User: How can a nanobody grip a helical surface where exposed hydrophobic side chains lie among charges of both signs? The target is a bacterial metal-sensitive transcriptional regulator.

Target sequence: MNKNICHPEKIVSQLHRIEGQVRAVEKMYNEKRDVEDIIRVVMAARASLDSVTRLLVDDKVSGCYDKSKVVKKKELLKLIDVFFNIT

Starting nanobody: EVQLVESGGGLVQPGGSLTLSCAASGFTVSDASFAWYRQAPGKKRELVAGILESDEKAYADSVKGRFTISRDNAKNSVYLQMNSLRAEDTAVYYCAANRPSPSTGTLITYWGQGTLVTVSS

Co-folded model of the target and the binder:
């Protein structure tokens, strides 16, 4: 049902948010903020990147990047392998 | 606590069949993607089959038509049906799951301990 939904605007919006989070980490580091507080922002940015990763996988499976709108099974195997090896 | 426990490995003759099971605890199998990997002695671990949250399935060329991955939500388990086994299928088989951590939202891959499959005359 939802396999053909694509998320280009959500992905770009999340990337902008991640950009801001990374800049905040640098600012906090230069201000000598507590390391625990800096790490919490780092972890939030990591979670946001992983959310983008899930959206990218969902969109690839839905055919959003293929002109035929059908992902080939060999490409899917490679995507799965990438997905399990980056974590 | 997330755990994946593989079972069903053993010694089987060429041409035989085995069913591997991966019992998940600490999360619902419908919320994760799963893969079966295998590692033969002295070889790199290789992806054999995968099943996404959407139930899309994919198989390595070396096992296509012989192996089937499936999910059973009622038993909270994932299976690998292995038919027409060959000597080159001898390996330790690992179940892996990928899901967002409930505490942080980061993607985490969890691995089982492995189950040995030996295909020999």
């Amino acid at each position: 049902m939802n396999k053909n939904i694509c998320h280009p605007e959500k992905i770009v919006s999340q990337l902008h948010r991640i950009e801001g989070q990374v800049r905040a980490v640098e600012k906090m580091y230069n201000e000598k903020r507590d390391v625990e507080d800096i790490i919490r922002v780092v972890m939030a940015a990591r979670a946001s990147l992983d959310s983008v990763t899930r959206l990218l996988v969902d969109d690839k499976v839905s055919g959003c990047y293929d002109k035929s709108k059908v992902v080939k099974k060999k490409e899917l195997l490679k995507l799965i392998d990438v997905f399990f090896n980056i974590t | 606590e997330v755990q994946l426990v593989e079972s069903g490995g053993g010694l089987v003759q060429p041409g035989g069949s085995l069913t591997l099971s991966c019992a998940a605890s600490g999360f619902t199998v419908s919320d994760a993607s799963f893969a079966w990997y295998r590692q033969a002695p002295g070889k790199k671990r290789e992806l054999v089959a995968g099943i996404l949250e959407s139930d899309e399935k994919a198989y390595a060329d070396s096992v296509k038509g012989r192996f089937t991955i499936s999910r059973d939500n009622a038993k909270n388990s994932v299976y690998l049906q292995m038919n027409s086994l060959r000597a080159e299928d001898t390996a330790v088989y690992y179940c892996a799951a990928n899901r967002p951590s409930p505490s942080t939202g980061t993607l985490i891959t969890y691995w089982g301990q492995g189950t040995l499959v030996t295909v020999s005359s």

Advisor: It has to cover the nonpolar surface without stranding charged groups away from water. The starting binder gathers several side chains around target Phe84, while its CDR3 loop reaches toward target Asp50 and Arg54. Structures and binding effects alike are computed here, not measured. Numbering is sequential along each chain, with no antibody scheme, and each candidate edits the best design so far.

User: Does p.Leu107Asp reduce binding to the target?

Advisor: Yes, it reduces predicted binding. In CDR3, Leu107 rests against target Asp50, Thr53, Arg54 and Phe83, with a backbone hydrogen bond to Asp50. The candidate cannot be placed reliably, but losing nonpolar bulk is a plausible cause.

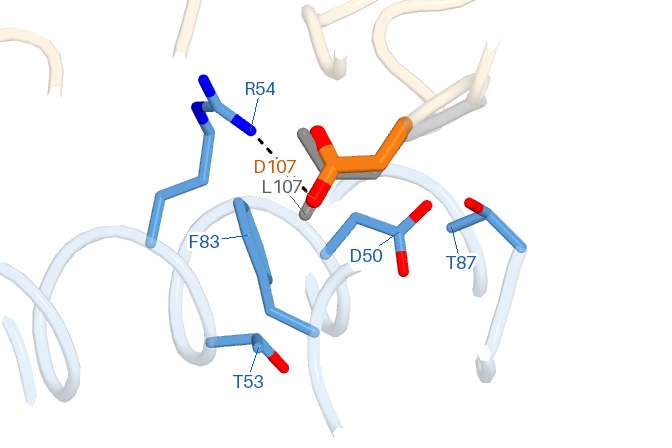
Binder edit p.Leu107Asp beside target Asp50, Thr53, Arg54 and Phe83, with the old side chain gray, the new orange and target residues blue. Here and below, any dashes link polar atoms that lie close in one sampled model; the description keeps to bonds found in a majority of the models.

User: Does the candidate with p.Asn98Ile and p.Leu107Arg outperform the starting design?

Advisor: No, it is predicted to underperform. Asn98 in CDR3 touches target Phe83 and Phe84 and hydrogen-bonds to Thr87. Isoleucine's side chain cannot make that bond, and arginine puts charge in leucine's place. No dependable pose emerges, and either edit could be responsible.

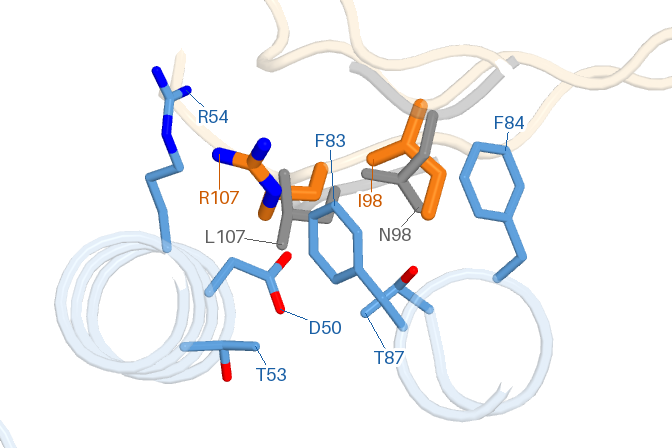
Edits p.Asn98Ile and p.Leu107Arg near target Asp50, Phe83, Phe84 and Thr87.

User: Is p.Thr106Glu likely to harm binding?

Advisor: No, it is predicted to be neutral. This CDR3 position trades packing against target Arg46 and Ala47 for a salt bridge to Arg46, perhaps an even exchange. Neutral edits are not carried forward.

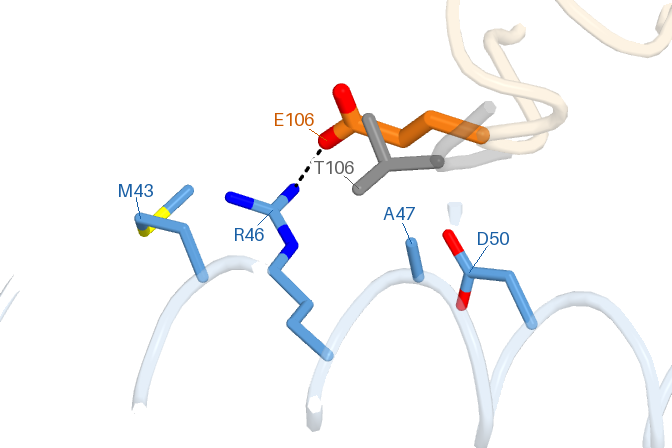
Edit p.Thr106Glu near target Arg46 and Ala47.

User: Does p.Ile108Val make the association less stable?

Advisor: No, modelled stability is about the same. Ile108 in CDR3 only grazes target Thr87, and the shorter valine makes no lasting contact, so little seems to be lost.

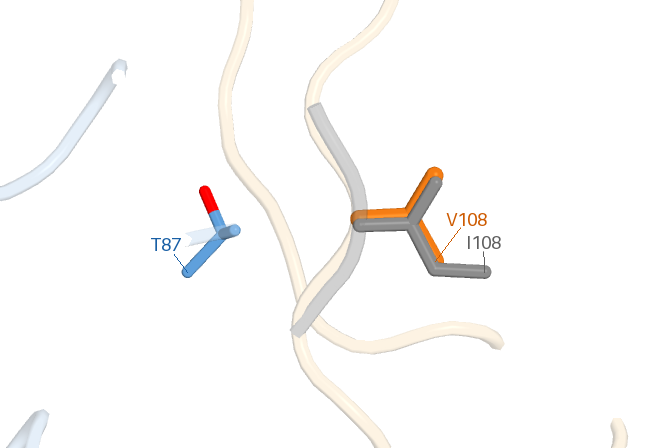
Edit p.Ile108Val near target Thr87.

User: Does p.Leu107Gln weaken binding?

Advisor: Yes, predicted binding falls. Leucine's fit against target Thr53 and Phe83 gives way to an uncertain pose. Glutamine is polar but uncharged, which suggests that losing the hydrophobic side chain is costly even without adding charge.

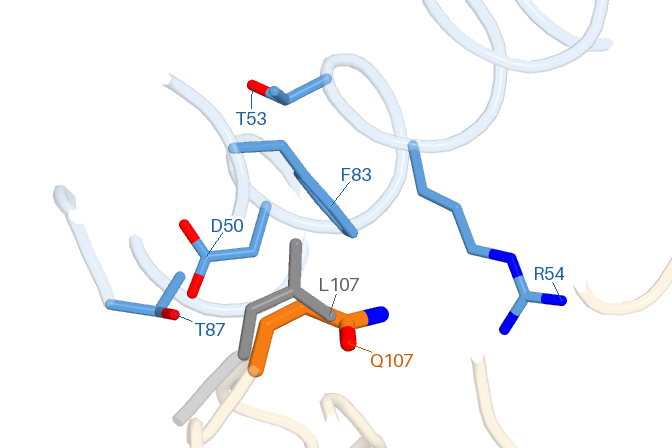
Edit p.Leu107Gln near target Asp50, Thr53 and Phe83.

User: Does combining p.Thr106Arg with p.Leu107Asp beat the best design so far?

Advisor: No, the pair is predicted to bind less well. The original residues cover target Arg46, Ala47 and the patch beside Phe83; their replacements cannot be confidently located. The aspartate is unfavorable alone and could account for the loss.

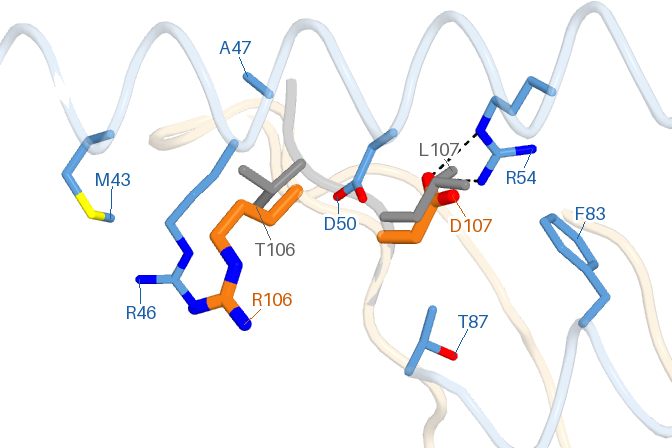
Edits p.Thr106Arg and p.Leu107Asp near target Arg46, Asp50 and Phe83.

User: Are p.Phe34Leu and p.Leu107Asp likely to be harmful together?

Advisor: Yes, they are expected to harm binding. Phe34 in CDR1 hardly reaches target Phe84, whereas binder Leu107 is well embedded. The candidate's pose is unresolved, but the aspartate is again the likelier cause.

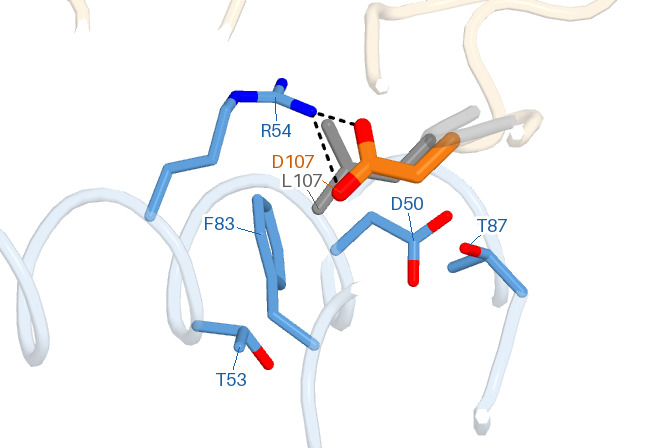
Edit p.Leu107Asp near target Asp50, Arg54 and Phe83.

User: Do p.Ala35Arg and p.Asn98Ser destabilize the association?

Advisor: Yes, it becomes less stable in the prediction. Ala35 in CDR1 and Asn98 in CDR3 both lie against target Phe84. Arginine may crowd that ring, and serine may fall short of target Thr87, but there is no trustworthy pose to check either idea.

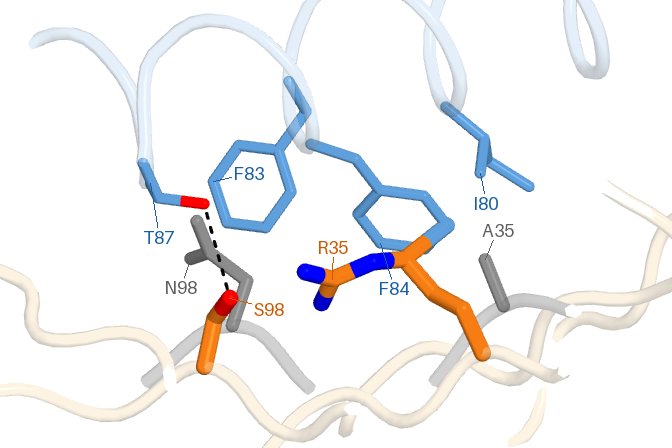
Edits p.Ala35Arg and p.Asn98Ser near target Phe83, Phe84 and Thr87.

User: Does p.Thr106Arg alone reduce binding?

Advisor: No, predicted binding holds. Where threonine touches target Arg46 and Ala47, arginine lies along Arg46 and Asp50 and forms a salt bridge with the latter. Repulsion from Arg46 may offset that attraction.

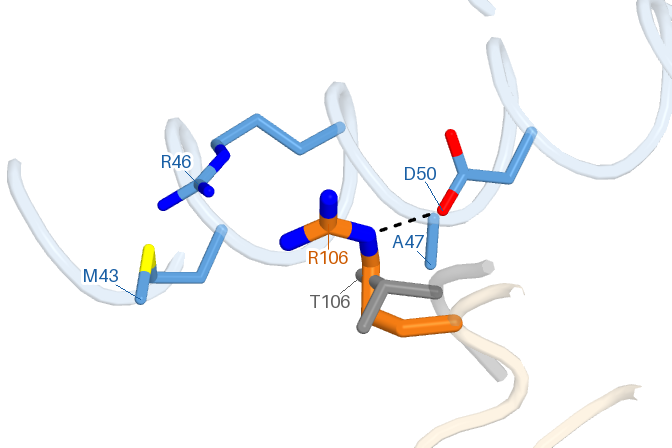
Edit p.Thr106Arg near target Arg46, Ala47 and Asp50.

User: Does the candidate with p.Glu56Val and p.Asn98Tyr outperform the best design so far?

Advisor: No, its computed binding is worse. Glu56 in CDR2 touches target Val61 and pairs with Lys73. Valine cannot keep that salt bridge, and tyrosine may fit poorly beside target Phe83 and Phe84. With two edits and no reliable placement, the cause stays open.

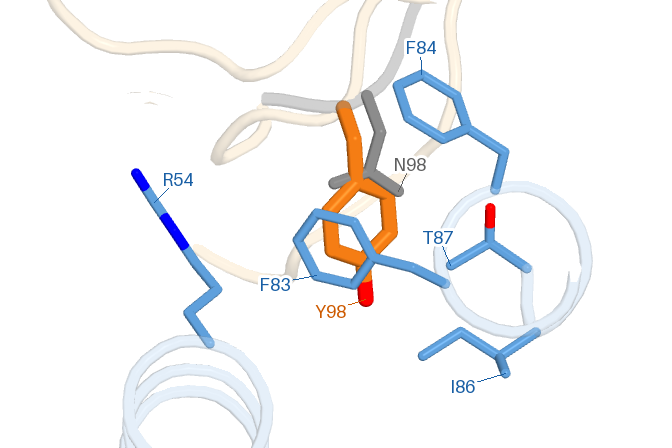
Edit p.Asn98Tyr near target Phe83, Phe84 and Thr87.

User: Is p.Phe34Val likely to hurt binding?

Advisor: No, the prediction is neutral. Both residues merely brush target Phe84, so the binder's ring appears to add little. The starting design remains the best so far.

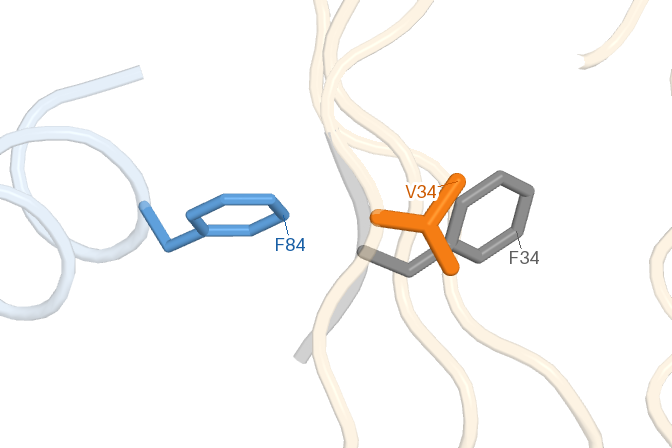
Edit p.Phe34Val near target Phe84.

User: Do p.Leu52His and p.Asn98Lys make the association less stable?

Advisor: No, it is predicted to become far more stable, and both edits are carried forward. In CDR2, Leu52 touches target Val61 and Ile80; histidine keeps Val61, gives up Ile80, and meets Asp58 with both packing and a hydrogen bond. Binder Lys98 stays against target Phe83 and Phe84, replacing asparagine's bond to Thr87 with bonds to the backbone of Phe83 and Ile86.

Lysine plausibly suits this helix end because its carbon chain can lie on the rings while its amino group reaches backbone carbonyls. The gain comes despite binder Leu107 losing contact with target Arg54, and neither edit can be credited alone.

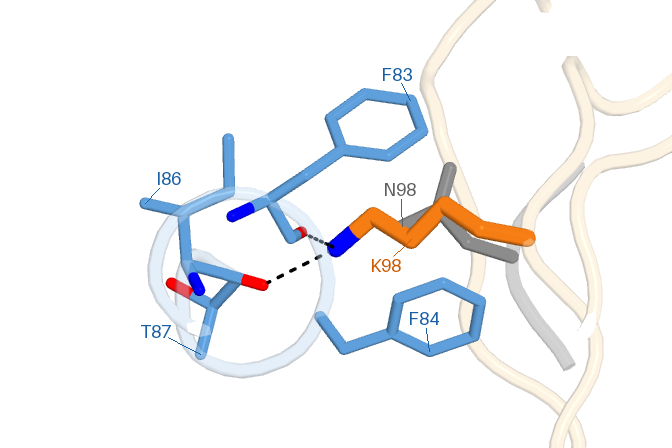
Edit p.Asn98Lys near target Phe83, Phe84 and Ile86.

User: Do p.Ala58Thr and p.Gly105Asp reduce binding from this new level?

Advisor: No, modelled binding holds, and neither is kept. In CDR2, Thr58 adds target Ile80 to alanine's contacts with Leu76 and Leu77, while CDR3 position 105 stays peripheral. Binder Leu107 regains target Arg54, and binder Thr109 bonds to the target's Phe84 backbone, yet these additions bring no clear benefit.

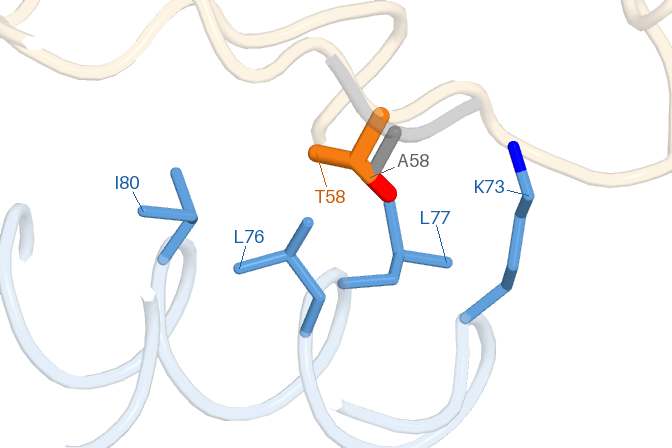
Edit p.Ala58Thr near target Leu76, Leu77 and Ile80.

User: Does pairing p.Pro100Arg with p.Thr109Val improve on the best design so far?

Advisor: No, the pair is predicted to underperform. Pro100 in CDR3 rests against target Arg54, and arginine replaces that packing with a nearby like charge. Valine preserves threonine's contact with target Phe84. Repulsion is the likelier explanation, though unproven, and a salt bridge gained between binder Asp61 and target Lys74 does not rescue the candidate.

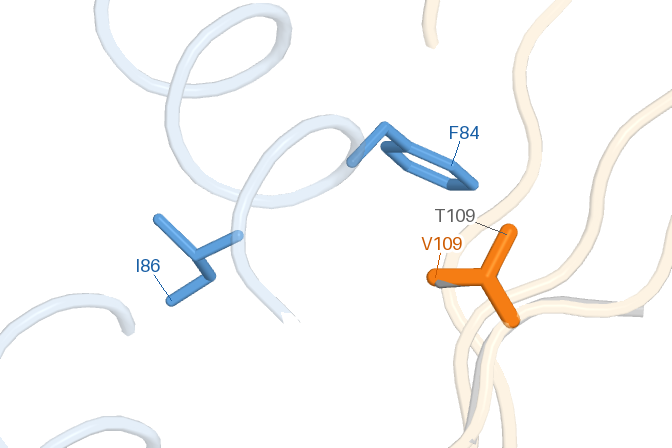
Edit p.Thr109Val near target Phe84 and Ile86.

User: Is p.Thr109Leu likely to be harmful?

Advisor: No, it is expected to be neutral and is set aside. Leucine leans on target Phe84 as threonine does. This tolerance for a nonpolar residue also points toward p.Pro100Arg as the previous candidate's problem.

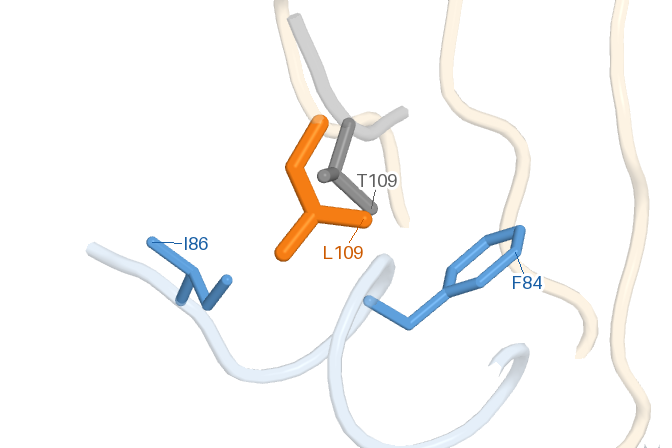
Edit p.Thr109Leu near target Phe84 and Ile86.

User: Do p.His52Ser and p.Asp55Gly loosen the association?

Advisor: Yes, computed stability drops. Serine loses histidine's hydrogen bond to target Asp58 and scarcely reaches it or Val61. Binder position 55 has no persistent contact either way, while binder Thr109 swaps packing on target Phe84 for a bond to its backbone. Losing histidine probably matters, although glycine could also make CDR2 more flexible.

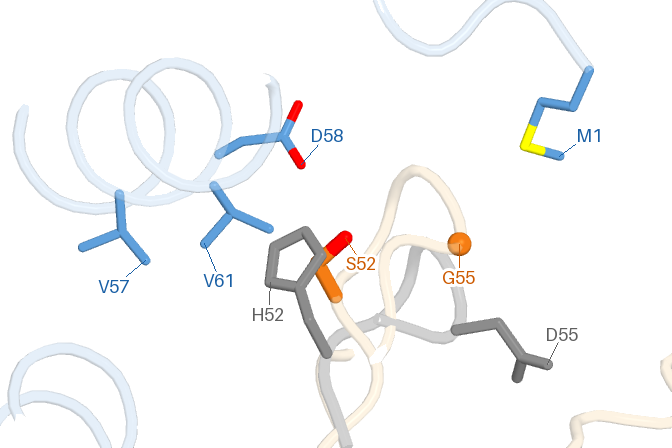
Edits p.His52Ser and p.Asp55Gly near target Asp58 and Val61.

User: Does p.Phe34Trp reduce binding?

Advisor: No, predicted binding is about the same, so phenylalanine stays. The larger ring still only skims target Phe84. Binder Ser33 picks up target Phe83, and binder Glu53 no longer sits close to the like-charged target Asp58, with no evident net effect.

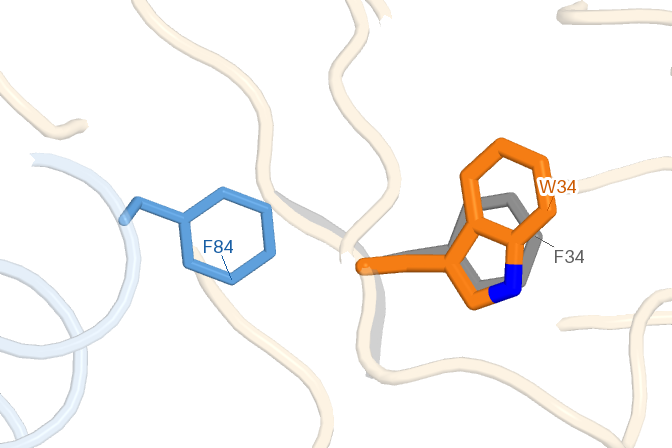
Edit p.Phe34Trp near target Phe84.

User: With His52 and Lys98 in the binder, does p.Thr106Arg outperform the best design so far?

Advisor: Yes, it is predicted to bind better, and it is kept. Arginine retains threonine's packing against target Arg46 and Ala47, despite Arg46's like charge, and adds packing and a salt bridge with Asp50. It also hydrogen-bonds to the backbone of target Thr87. Binder Leu107 recovers target Arg54, and binder Thr109 bonds to the target's Phe84 backbone.

The Thr87 bond is absent when this edit is made on the starting design, which may explain the different outcomes. An edit's value can depend on the residues around it.

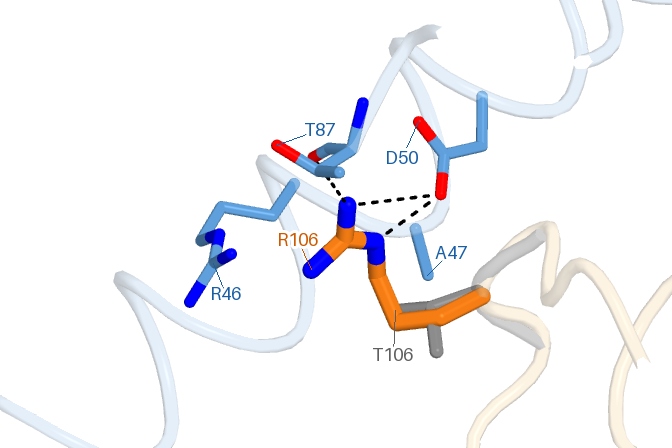
Edit p.Thr106Arg near target Arg46, Asp50 and Thr87.

User: Are p.Ser33Phe and p.Leu107Arg likely to harm binding?

Advisor: Yes, the predicted loss is large. In CDR1, phenylalanine extends serine's contact with target Phe84 to Val57, Ile80 and Phe83. However, binder Arg107 loses leucine's hold on target Asp50, Thr53 and Phe83 and lies against the positive Arg54.

Elsewhere, binder Asp31 loses its backbone bond to target Arg54, binder His52 stops packing against target Asp58, and binder Glu56 switches from target Lys73 to Lys72. Earlier results make the arginine suspect, but the bulky phenylalanine may also displace the interface.

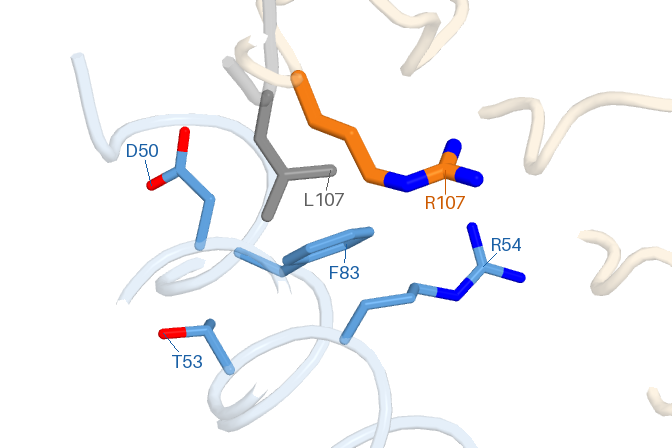
Edit p.Leu107Arg near target Asp50, Thr53, Arg54 and Phe83.

User: Which design is best overall?

Advisor: The one carrying p.Leu52His, p.Asn98Lys and p.Thr106Arg. It is predicted to bind far better than the start, with moderate confidence in the modelled interface.

Final sequence: EVQLVESGGGLVQPGGSLTLSCAASGFTVSDASFAWYRQAPGKKRELVAGIHESDEKAYADSVKGRFTISRDNAKNSVYLQMNSLRAEDTAVYYCAAKRPSPSTGRLITYWGQGTLVTVSS

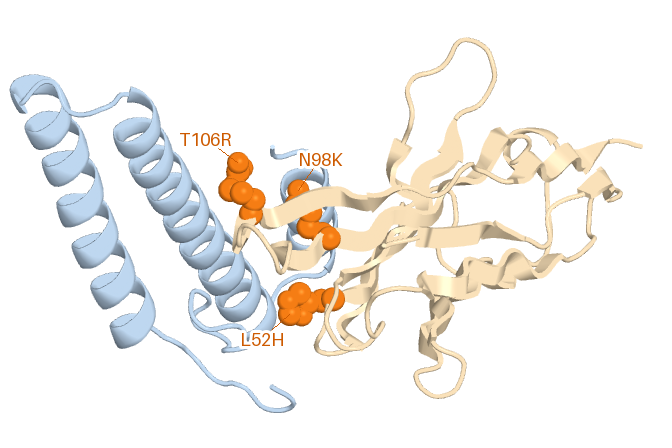
The final complex, with the target pale blue, the binder pale orange and side chains that differ from the start as orange spheres.

User: What does this target want from a binder?

Advisor: The predictions favor a covered hydrophobic patch bordered by well-placed polar partners. Binder Ser33, Ala35, Tyr37, Ala96 and Thr109 surround target Phe84, framework Leu47 covers target Leu77 and Ile80, and binder Leu107 supplies nonpolar bulk beside target Thr53 and Phe83.

Around that core, they favor binder His52 and Lys98 together, offering hydrogen bonds to target Asp58 and the backbone near the target's C terminus. In that setting, a long positive side chain, binder Arg106, suits target Asp50 and Thr87. Binder positions 34, 58, 105 and 108 tolerate some change without gain.

The predictions argue most firmly against polar or charged replacements for binder Leu107. More tentatively, since the evidence comes from paired edits, they discourage shrinking binder His52, crowding target Phe84 with arginine at binder position 35, or facing target Arg54 with a positive charge at binder position 100.